Side-chain replacements in a minibinder against thioredoxin

Target, thioredoxin: MVDAGDDDFTEVAERADVPVVVDLWATWCGPCRMVSPALEKVATDLAGRIKLVKVDVDKNPRLSRRFEVQAVPTLLILDRGETVARQAGAAPAPALRRWVEQSITTRKG

Starting binder: NLYNILYAEVFREGLVDEEEIKEKVKEMIRKEFGDNIEVNVEILDIYEEDDRIVYRVKIIWRKKQ

Structure prediction before any mutation:
């Protein structure tokens, strides 16, 4: 999973050639600790069809403001720079996998 | 018809009434998953982190059938 911040988010996440799952987190957030290993499991199961990015909301106030982060963790799915899904809160790996799979198979017409 | 369970830390710069926190979390979930849902919010803990008040919440929701 790759760290991104205010200065490199465009290159790391928005210009990626696969869908990106963004984990907006904070160091003081208890539930955030379970999300990273759950997402790594999902990425492995999807055989490289997604990229994982994490953003510390305290270190990156512009991204926190842009995405209007009011809760952590907040998960985004970006497809070619467009936010196609958002979920506030941590969930177990099976639920996250289902959410990711459903989100990346749905396209805007 | 199983419920989805989410855990989050909701933060504000000052103390906010607990019912207002619950209603804001419900609004957030409806914005994320649509208005046709059942959602309940439990506040599990309230604590300070630096200059913020943090509300630890359990969110239980499902799509209405």
């Amino acid at each position: 999973m790759v760290d991104a911040g205010d200065d490199d988010f465009t290159e790391v996440a928005e210009r990626a050639d696969v869908p990106v799952v963004v984990d907006l987190w904070a160091t003081w957030c208890g539930p955030c600790r379970m999300v990273s290993p759950a997402l790594e499991k999902v990425a492995t199961d999807l055989a490289g069809r997604i990229k994982l990015v994490k953003v510390d909301v305290d270190k990156n106030p512009r991204l926190s403001r842009r995405f209007e982060v009011q809760a952590v963790p907040t998960l985004l799915i970006l497809d070619r720079g467009e936010t196609v899904a958002r979920q506030a809160g941590a969930a177990p790996a099976p639920a996250l996998r289902r959410w990711v799979e459903q989100s990346i198979t749905t396209r805007k017409g | 018809n199983l419920y989805n369970i989410l855990y989050a830390e909701v933060f504000r710069e000052g103390l906010v009434d607990e019912e207002e926190i619950k209603e804001k979390v419900k609004e957030m979930i409806r914005k994320e998953f649509g208005d046709n849902i059942e959602v309940n919010v439990e506040i599990l803990d309230i604590y300070e982190e630096d200059d913020r008040i943090v509300y630890r919440v359990k969110i239980i929701w499902r799509k209405k059938q």

All complexes described here are computed models, and every binding outcome is predicted from them rather than measured.

Candidate 1 makes two replacements in the starting binder, Glu32Asp in the helix and Tyr47Phe in strand 2. Glu32 lies against target Arg86, Gln87 and Ala88 and hydrogen-bonds to the Ala88 backbone, while Tyr47 bonds to the backbone of target Trp28. The model finds the candidate about as likely to bind, so the starting design remains the current lead. Asp32 keeps its backbone bond, but Phe47 makes no lasting contact, suggesting that the tyrosine hydroxyl is dispensable.

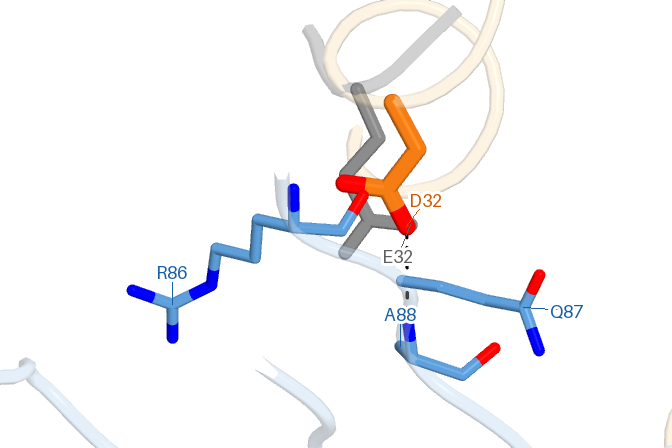
Glu32Asp near target Arg86, Gln87 and Ala88, with the old side chain gray, the new one orange and target residues blue. These views use one predicted model apiece and draw its polar contacts as dashes; a bond that most other predictions lack is treated as absent in the text.

Candidate 2 carries Glu9Tyr and Phe11Leu in strand 1. Glu9 touches target Cys29 and Pro31, and Phe11 rests on target Trp28 and Val69 through Val72. Their backbones pair with target Val72 and Gln70, respectively. Binding is predicted to be far less likely. The model cannot place this binder reliably, so contacts offer no explanation.

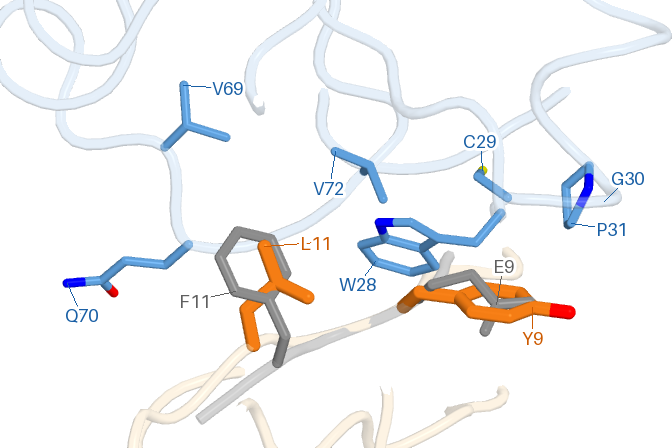
Glu9Tyr and Phe11Leu beside target Trp28 through Pro31, Val69, Gln70 and Val72.

Candidate 3 combines Glu9Lys, at the position facing target Cys29 and Pro31, with Val10Phe, where valine grazes target Gln70 and Ala71. By the model, it is much less likely to bind. No dependable arrangement emerges, and the effects of reversed charge and added bulk cannot be separated.

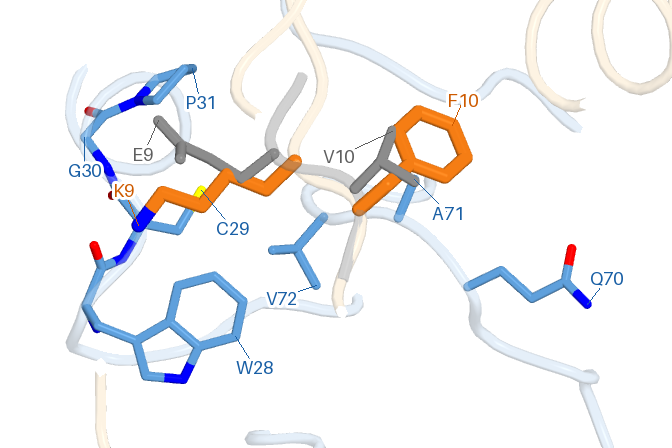
Glu9Lys and Val10Phe, overlaid on the current lead's pose, near target Trp28 through Pro31 and Gln70 through Val72.

Candidate 4 introduces Leu6Phe and Tyr47His. Leu6, in strand 1, meets target Gln87 and Gly89, and Tyr47 bonds to the backbone of target Trp28. The model rates this candidate more likely to bind, and it becomes the current lead with both replacements. Phe6 contacts target Gln87 and Ala91, while His47 has no steady partner. Binder Glu9 gains a hydrogen bond to the backbone of target Gly30, and binder Glu32 trades target Gln87 for Ala85 and a hydrogen bond to Trp99. The phenyl ring may cover the target's small residues better, although neither replacement is tested alone.

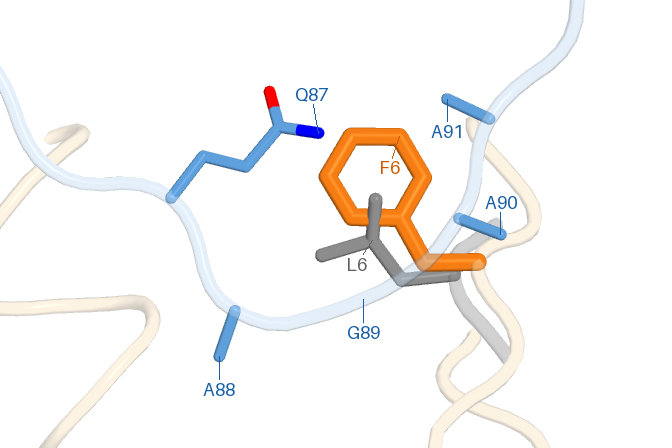
Leu6Phe beside target Gln87 through Ala91.

Candidate 5 pairs Phe33Val in the helix with Ile59Tyr in strand 3. Phe33 sits against target Gln87 and Trp99, whereas Ile59 only brushes target Ala88. The predicted likelihood of binding falls sharply. Lost aromatic packing or crowding by tyrosine could be responsible, but the modeled complex is too uncertain to tell.

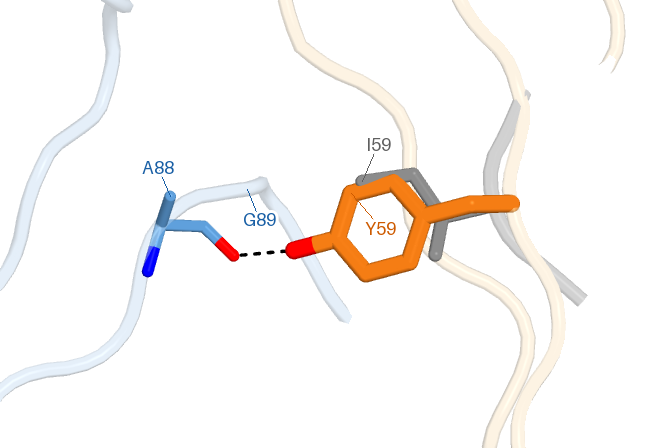
Ile59Tyr near target Ala88 and Gly89.

Candidate 6 carries Asp50Lys, at a loop position with no regular target contact, and Val54Ala, at a strand 3 position touching target Trp28. It is more likely to bind, by the model, and both replacements pass into the current lead. Ala54 still touches target Trp28, Lys50 has no steady partner, and binder Glu9 gains packing against target Val72. A smaller side chain may accommodate the tryptophan better, or lysine may suit the nearby negative charge of target Asp58.

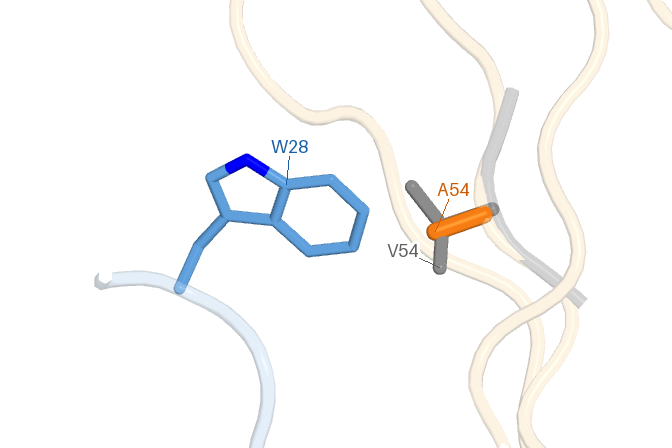
Val54Ala beside target Trp28.

Candidate 7 combines Glu32Asp with Glu49Ala. Glu32 now contacts target Ala85 and Arg86, with hydrogen bonds to the Arg86 backbone and Trp99, and Glu49 in strand 2 lies against target Trp28. The model judges binding less likely. Ala49 still reaches the tryptophan, but Asp32 bonds to the backbone of target Ala88 and lacks the Trp99 link. Shortening this acid may matter more than in candidate 1, when there was no such link to lose, though Ala49 may contribute.

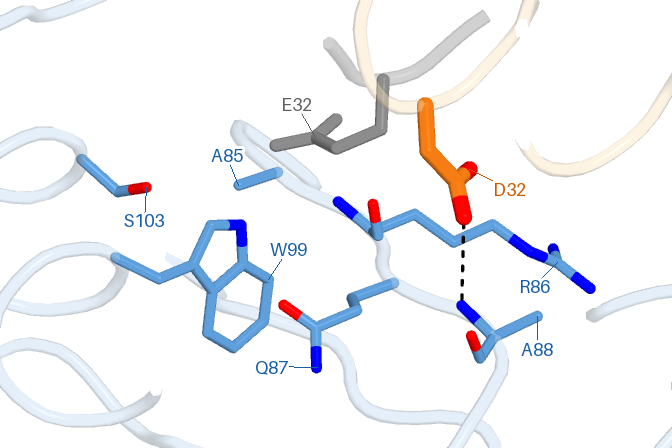
Glu32Asp among target Ala85 through Ala88, Trp99 and Ser103.

Candidate 8 makes Glu49Leu, beside target Trp28, and Ile59Met, at the fringe of target Ala88. Its modeled likelihood of binding is essentially unchanged, and neither replacement is kept. Leu49 preserves the tryptophan contact, and Met59 only skims target Ala88 and Gly89. Position 49 apparently does not need a charge.

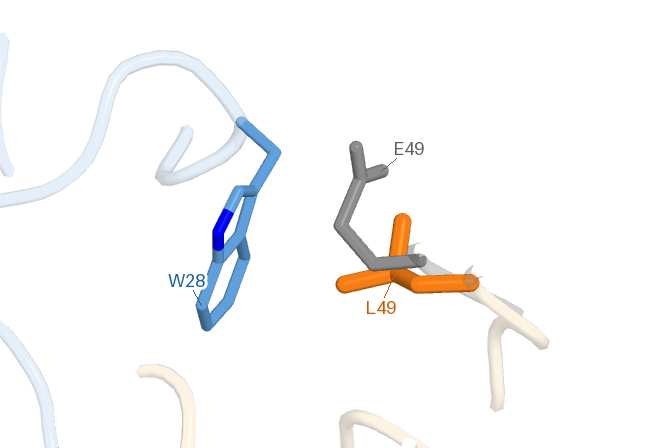
Glu49Leu beside target Trp28.

Candidate 9 carries Lys24Leu and Glu49Asp. Lys24, in the helix, hydrogen-bonds to target Gln70, and Glu49 leans on target Trp28. This pair makes binding far less likely in the model. Leu24 cannot form the hydrogen bond, and Asp49, despite bonding to target Trp28, sits close to target Asp58. Both the lost bond and repulsion between the acids are plausible causes.

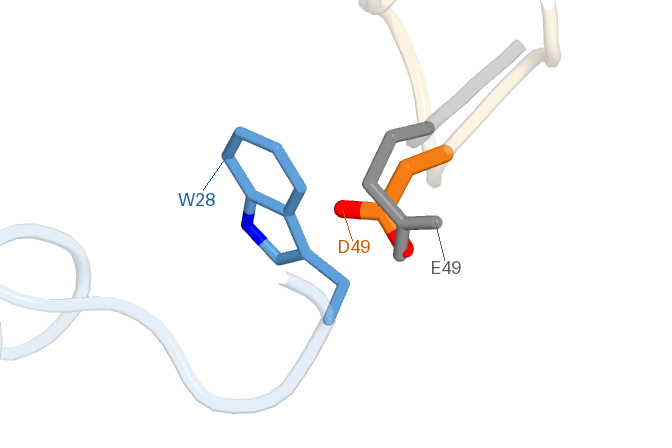
Glu49Asp beside target Trp28.

Candidate 10 introduces Phe6Lys and Glu9Trp. In the current lead, Phe6 covers target Gln87, Gly89 and Ala91, and Glu9 touches target Trp28, Cys29, Pro31 and Val72. The candidate is predicted to be much less likely to bind. Lys6 hydrogen-bonds to target Gln87 and the Ala88 backbone, but Trp9 loses packing with target Val72. Binder Phe11 also parts from target Val69, and binder Met28 from target Ala71 and Ala88. The new polar bonds seem not to compensate for the looser packing.

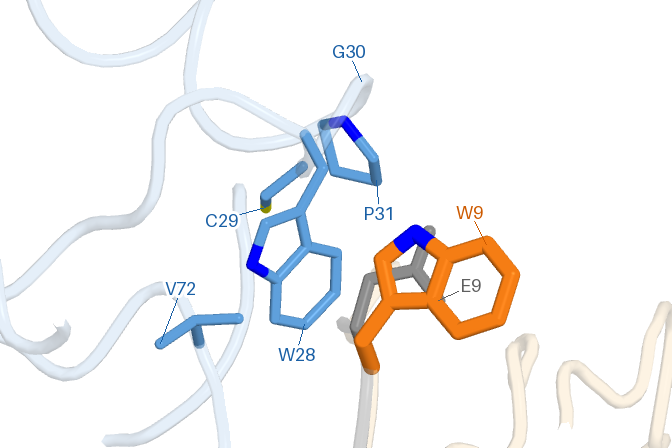
Glu9Trp near target Trp28 through Pro31 and Val72.

Candidate 11 joins Phe6Leu to Glu32Asp, changing the ring that reaches target Ala91 and the acid bonded to target Trp99. By the model, it is less likely to bind. Both of those interactions disappear, and binder Met28 and Phe33 lose target Ala88 and Trp99, respectively. The smaller side chains may together leave the helix less well seated.

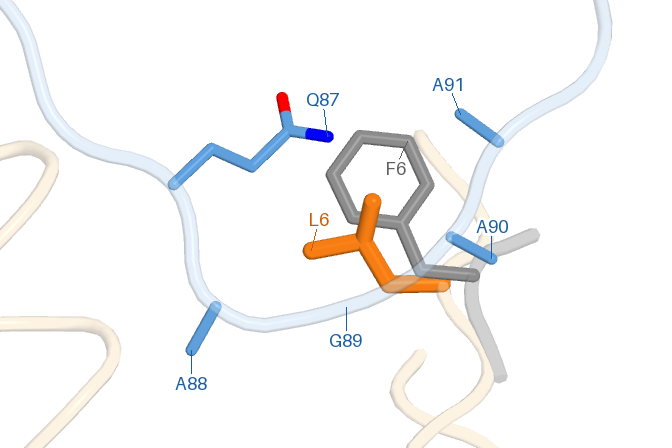
Phe6Leu beside target Gln87 through Ala91.

Candidate 12 carries Phe11Leu and Ile59Met. Phe11 spans target Trp28 and Val69 through Val72, while Ile59 hardly reaches target Ala88. Binding becomes far less likely, according to the model. Leu11 retains the backbone bond to target Gln70 but packs only against Trp28, and a new salt bridge from binder Lys50 to target Asp58 does not rescue the design. Met59 stays peripheral and was tolerated in candidate 8, so losing the phenyl ring is the probable cause.

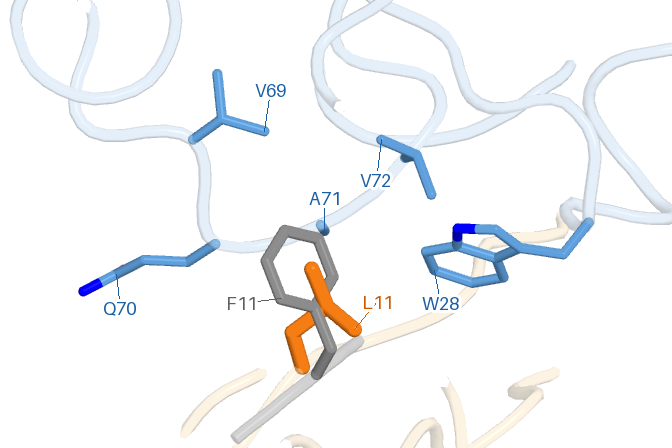
Phe11Leu among target Trp28 and Val69 through Val72.

Candidate 13 makes Asn4Asp and Tyr7Leu in strand 1. Asn4 lightly touches target Arg98, and Tyr7 lies on target Pro31 while pairing its backbone with target Ala90. The model sees little difference in the likelihood of binding, and the current lead stands. Leu7 keeps both interactions, so a ring seems unnecessary there. Binder Asp4 and Lys50 form salt bridges with target Arg98 and Asp58, respectively, perhaps adding little because water competes for surface charges.

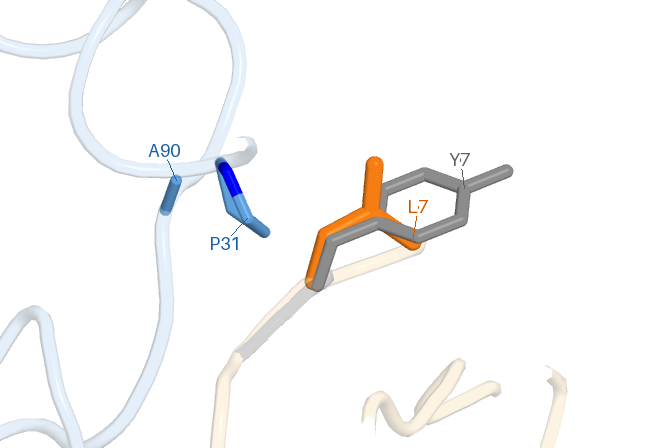
Tyr7Leu near target Pro31 and Ala90.

Candidate 14 combines Phe6Val, where the ring covers target Gln87, Gly89 and Ala91, with Glu49Leu, next to target Trp28. The model finds it less likely to bind. Val6 touches target Gly89 through Ala91 but misses Gln87, and binder Glu32 moves its backbone contact from target Arg86 to Ala88. Leu49 keeps its contact and was tolerated earlier, which points to the shorter reach of valine.

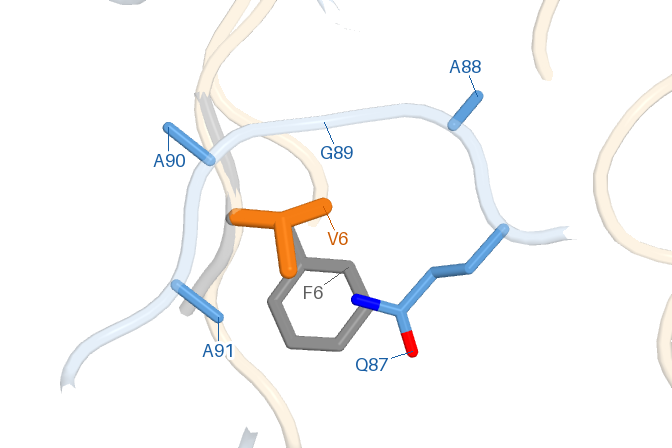
Phe6Val beside target Gln87 through Ala91.

Candidate 15 introduces Ala8Val and Phe11Trp in strand 1. Ala8 makes glancing contact with target Pro31, Val72, Pro73 and Gly89, and Phe11 occupies the patch formed by target Trp28 and Val69 through Val72. Predicted binding is much less likely. Val8 presses against target Ala71, Val72 and Gly89. Trp11 keeps the phenylalanine's neighbors but loses the backbone bond to target Gln70, and binder Glu32 loses its bond to target Trp99. Extra bulk at either position may disturb the strand pairing.

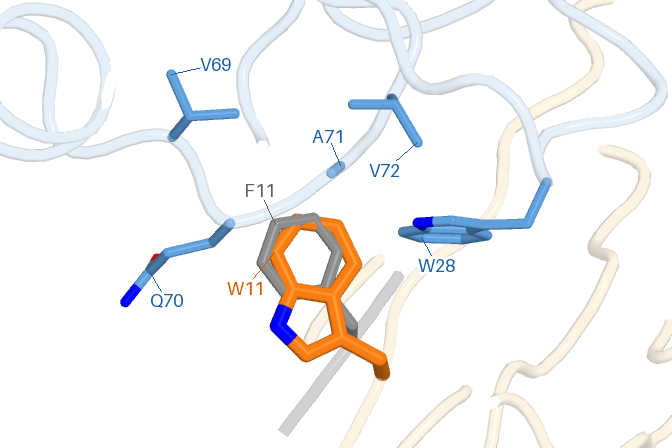
Phe11Trp among target Trp28 and Val69 through Val72.

Candidate 16 carries Glu32Asn and Glu49Asp. Glu32 engages target Ala85, Arg86 and Trp99, and Glu49 adjoins target Trp28. The model ranks it far less likely to bind. Asn32 keeps only the bond to the backbone of target Arg86, and Asp49 again approaches target Asp58. The resemblance to candidate 9 supports charge repulsion as a cause, although the lost helix contacts may also count.

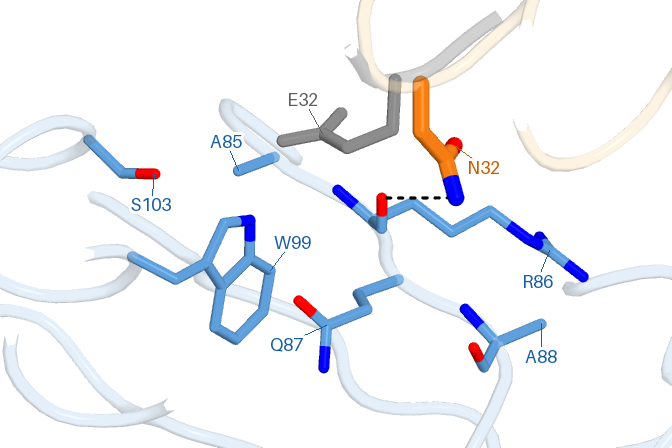
Glu32Asn among target Ala85 through Ala88, Trp99 and Ser103.

Candidate 17 pairs Ile29Val in the helix with Arg56Lys in strand 3. Ile29 just reaches target Ala88, and Arg56 grazes target Gly30 and Pro31. The computed likelihood of binding drops. Val29 has no steady target contact, Lys56 settles on target Pro31, and binder Glu9 loses packing with target Val72. These small shifts do not clearly explain the result.

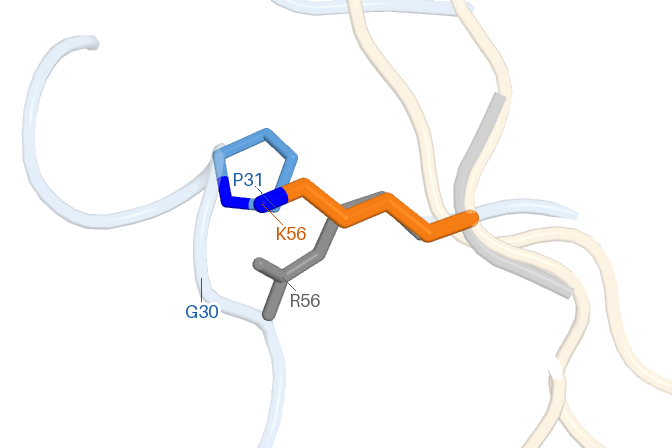
Arg56Lys near target Gly30 and Pro31.

Candidate 18 combines Glu9Met with Glu32Asp. Glu9 contacts target Trp28, Cys29, Pro31 and Val72, and Glu32 meets target Ala85, Arg86 and Trp99. It is far less likely to bind, by the model. Met9 keeps the same contacts, but Asp32 moves to target Gln87 and Ala88, and binder Met28 and Phe33 lose target Ala88 and Trp99, respectively. Other candidates with Asp32 fare less poorly, suggesting that the carboxylate of Glu9 supplies something beyond packing.

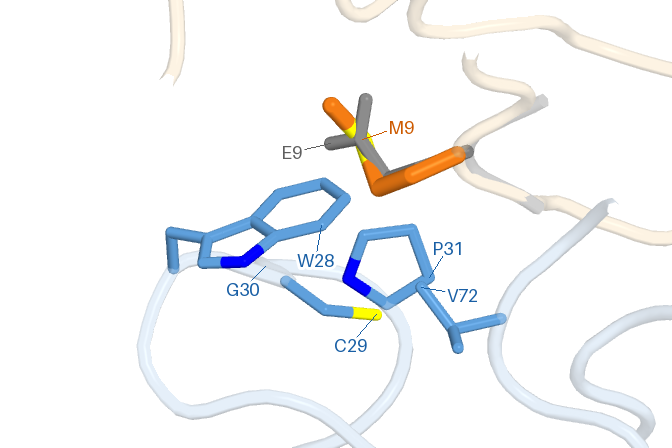
Glu9Met near target Trp28 through Pro31 and Val72.

The best design overall is candidate 6, which carries Leu6Phe, Tyr47His, Asp50Lys and Val54Ala. Its interface is modeled with confidence, and it is predicted to be far more likely to bind than the starting design.

Final binder: NLYNIFYAEVFREGLVDEEEIKEKVKEMIRKEFGDNIEVNVEILDIHEEKDRIAYRVKIIWRKKQ

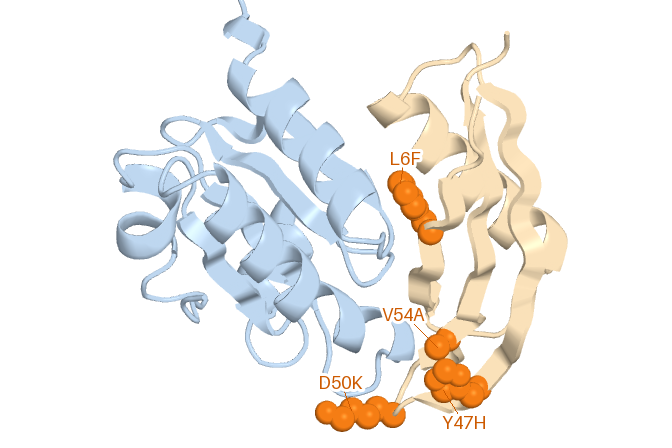
The final complex, with the target pale blue, the binder pale orange and side chains that differ from the start as orange spheres.

The predictions favor a binder whose first strand pairs its backbone, at positions 7, 9 and 11, with target Ala90, Val72 and Gln70. They prefer phenylalanine at position 6, reaching from target Gln87 to Ala91, and at position 11, against target Trp28 and Val69 through Val72. Glutamate is favored at position 9, although its alternatives all come with a second replacement, while position 7 accepts tyrosine or leucine. On the helix, the favored arrangement has Glu32 reaching target Arg86 and Trp99, supported by hydrophobic Met28 and Phe33, with Lys24 bonded to target Gln70. Around target Trp28, it has binder Ala54, glutamate or leucine at position 49, and binder Arg52 paired with target Asp58.

With the caveat that replacements come in pairs, the predictions argue against aspartate at binder position 49, shorter side chains at positions 6, 11 and 32, and added bulk at positions 8 and 11 together. Extra peripheral salt bridges bring no evident predicted gain.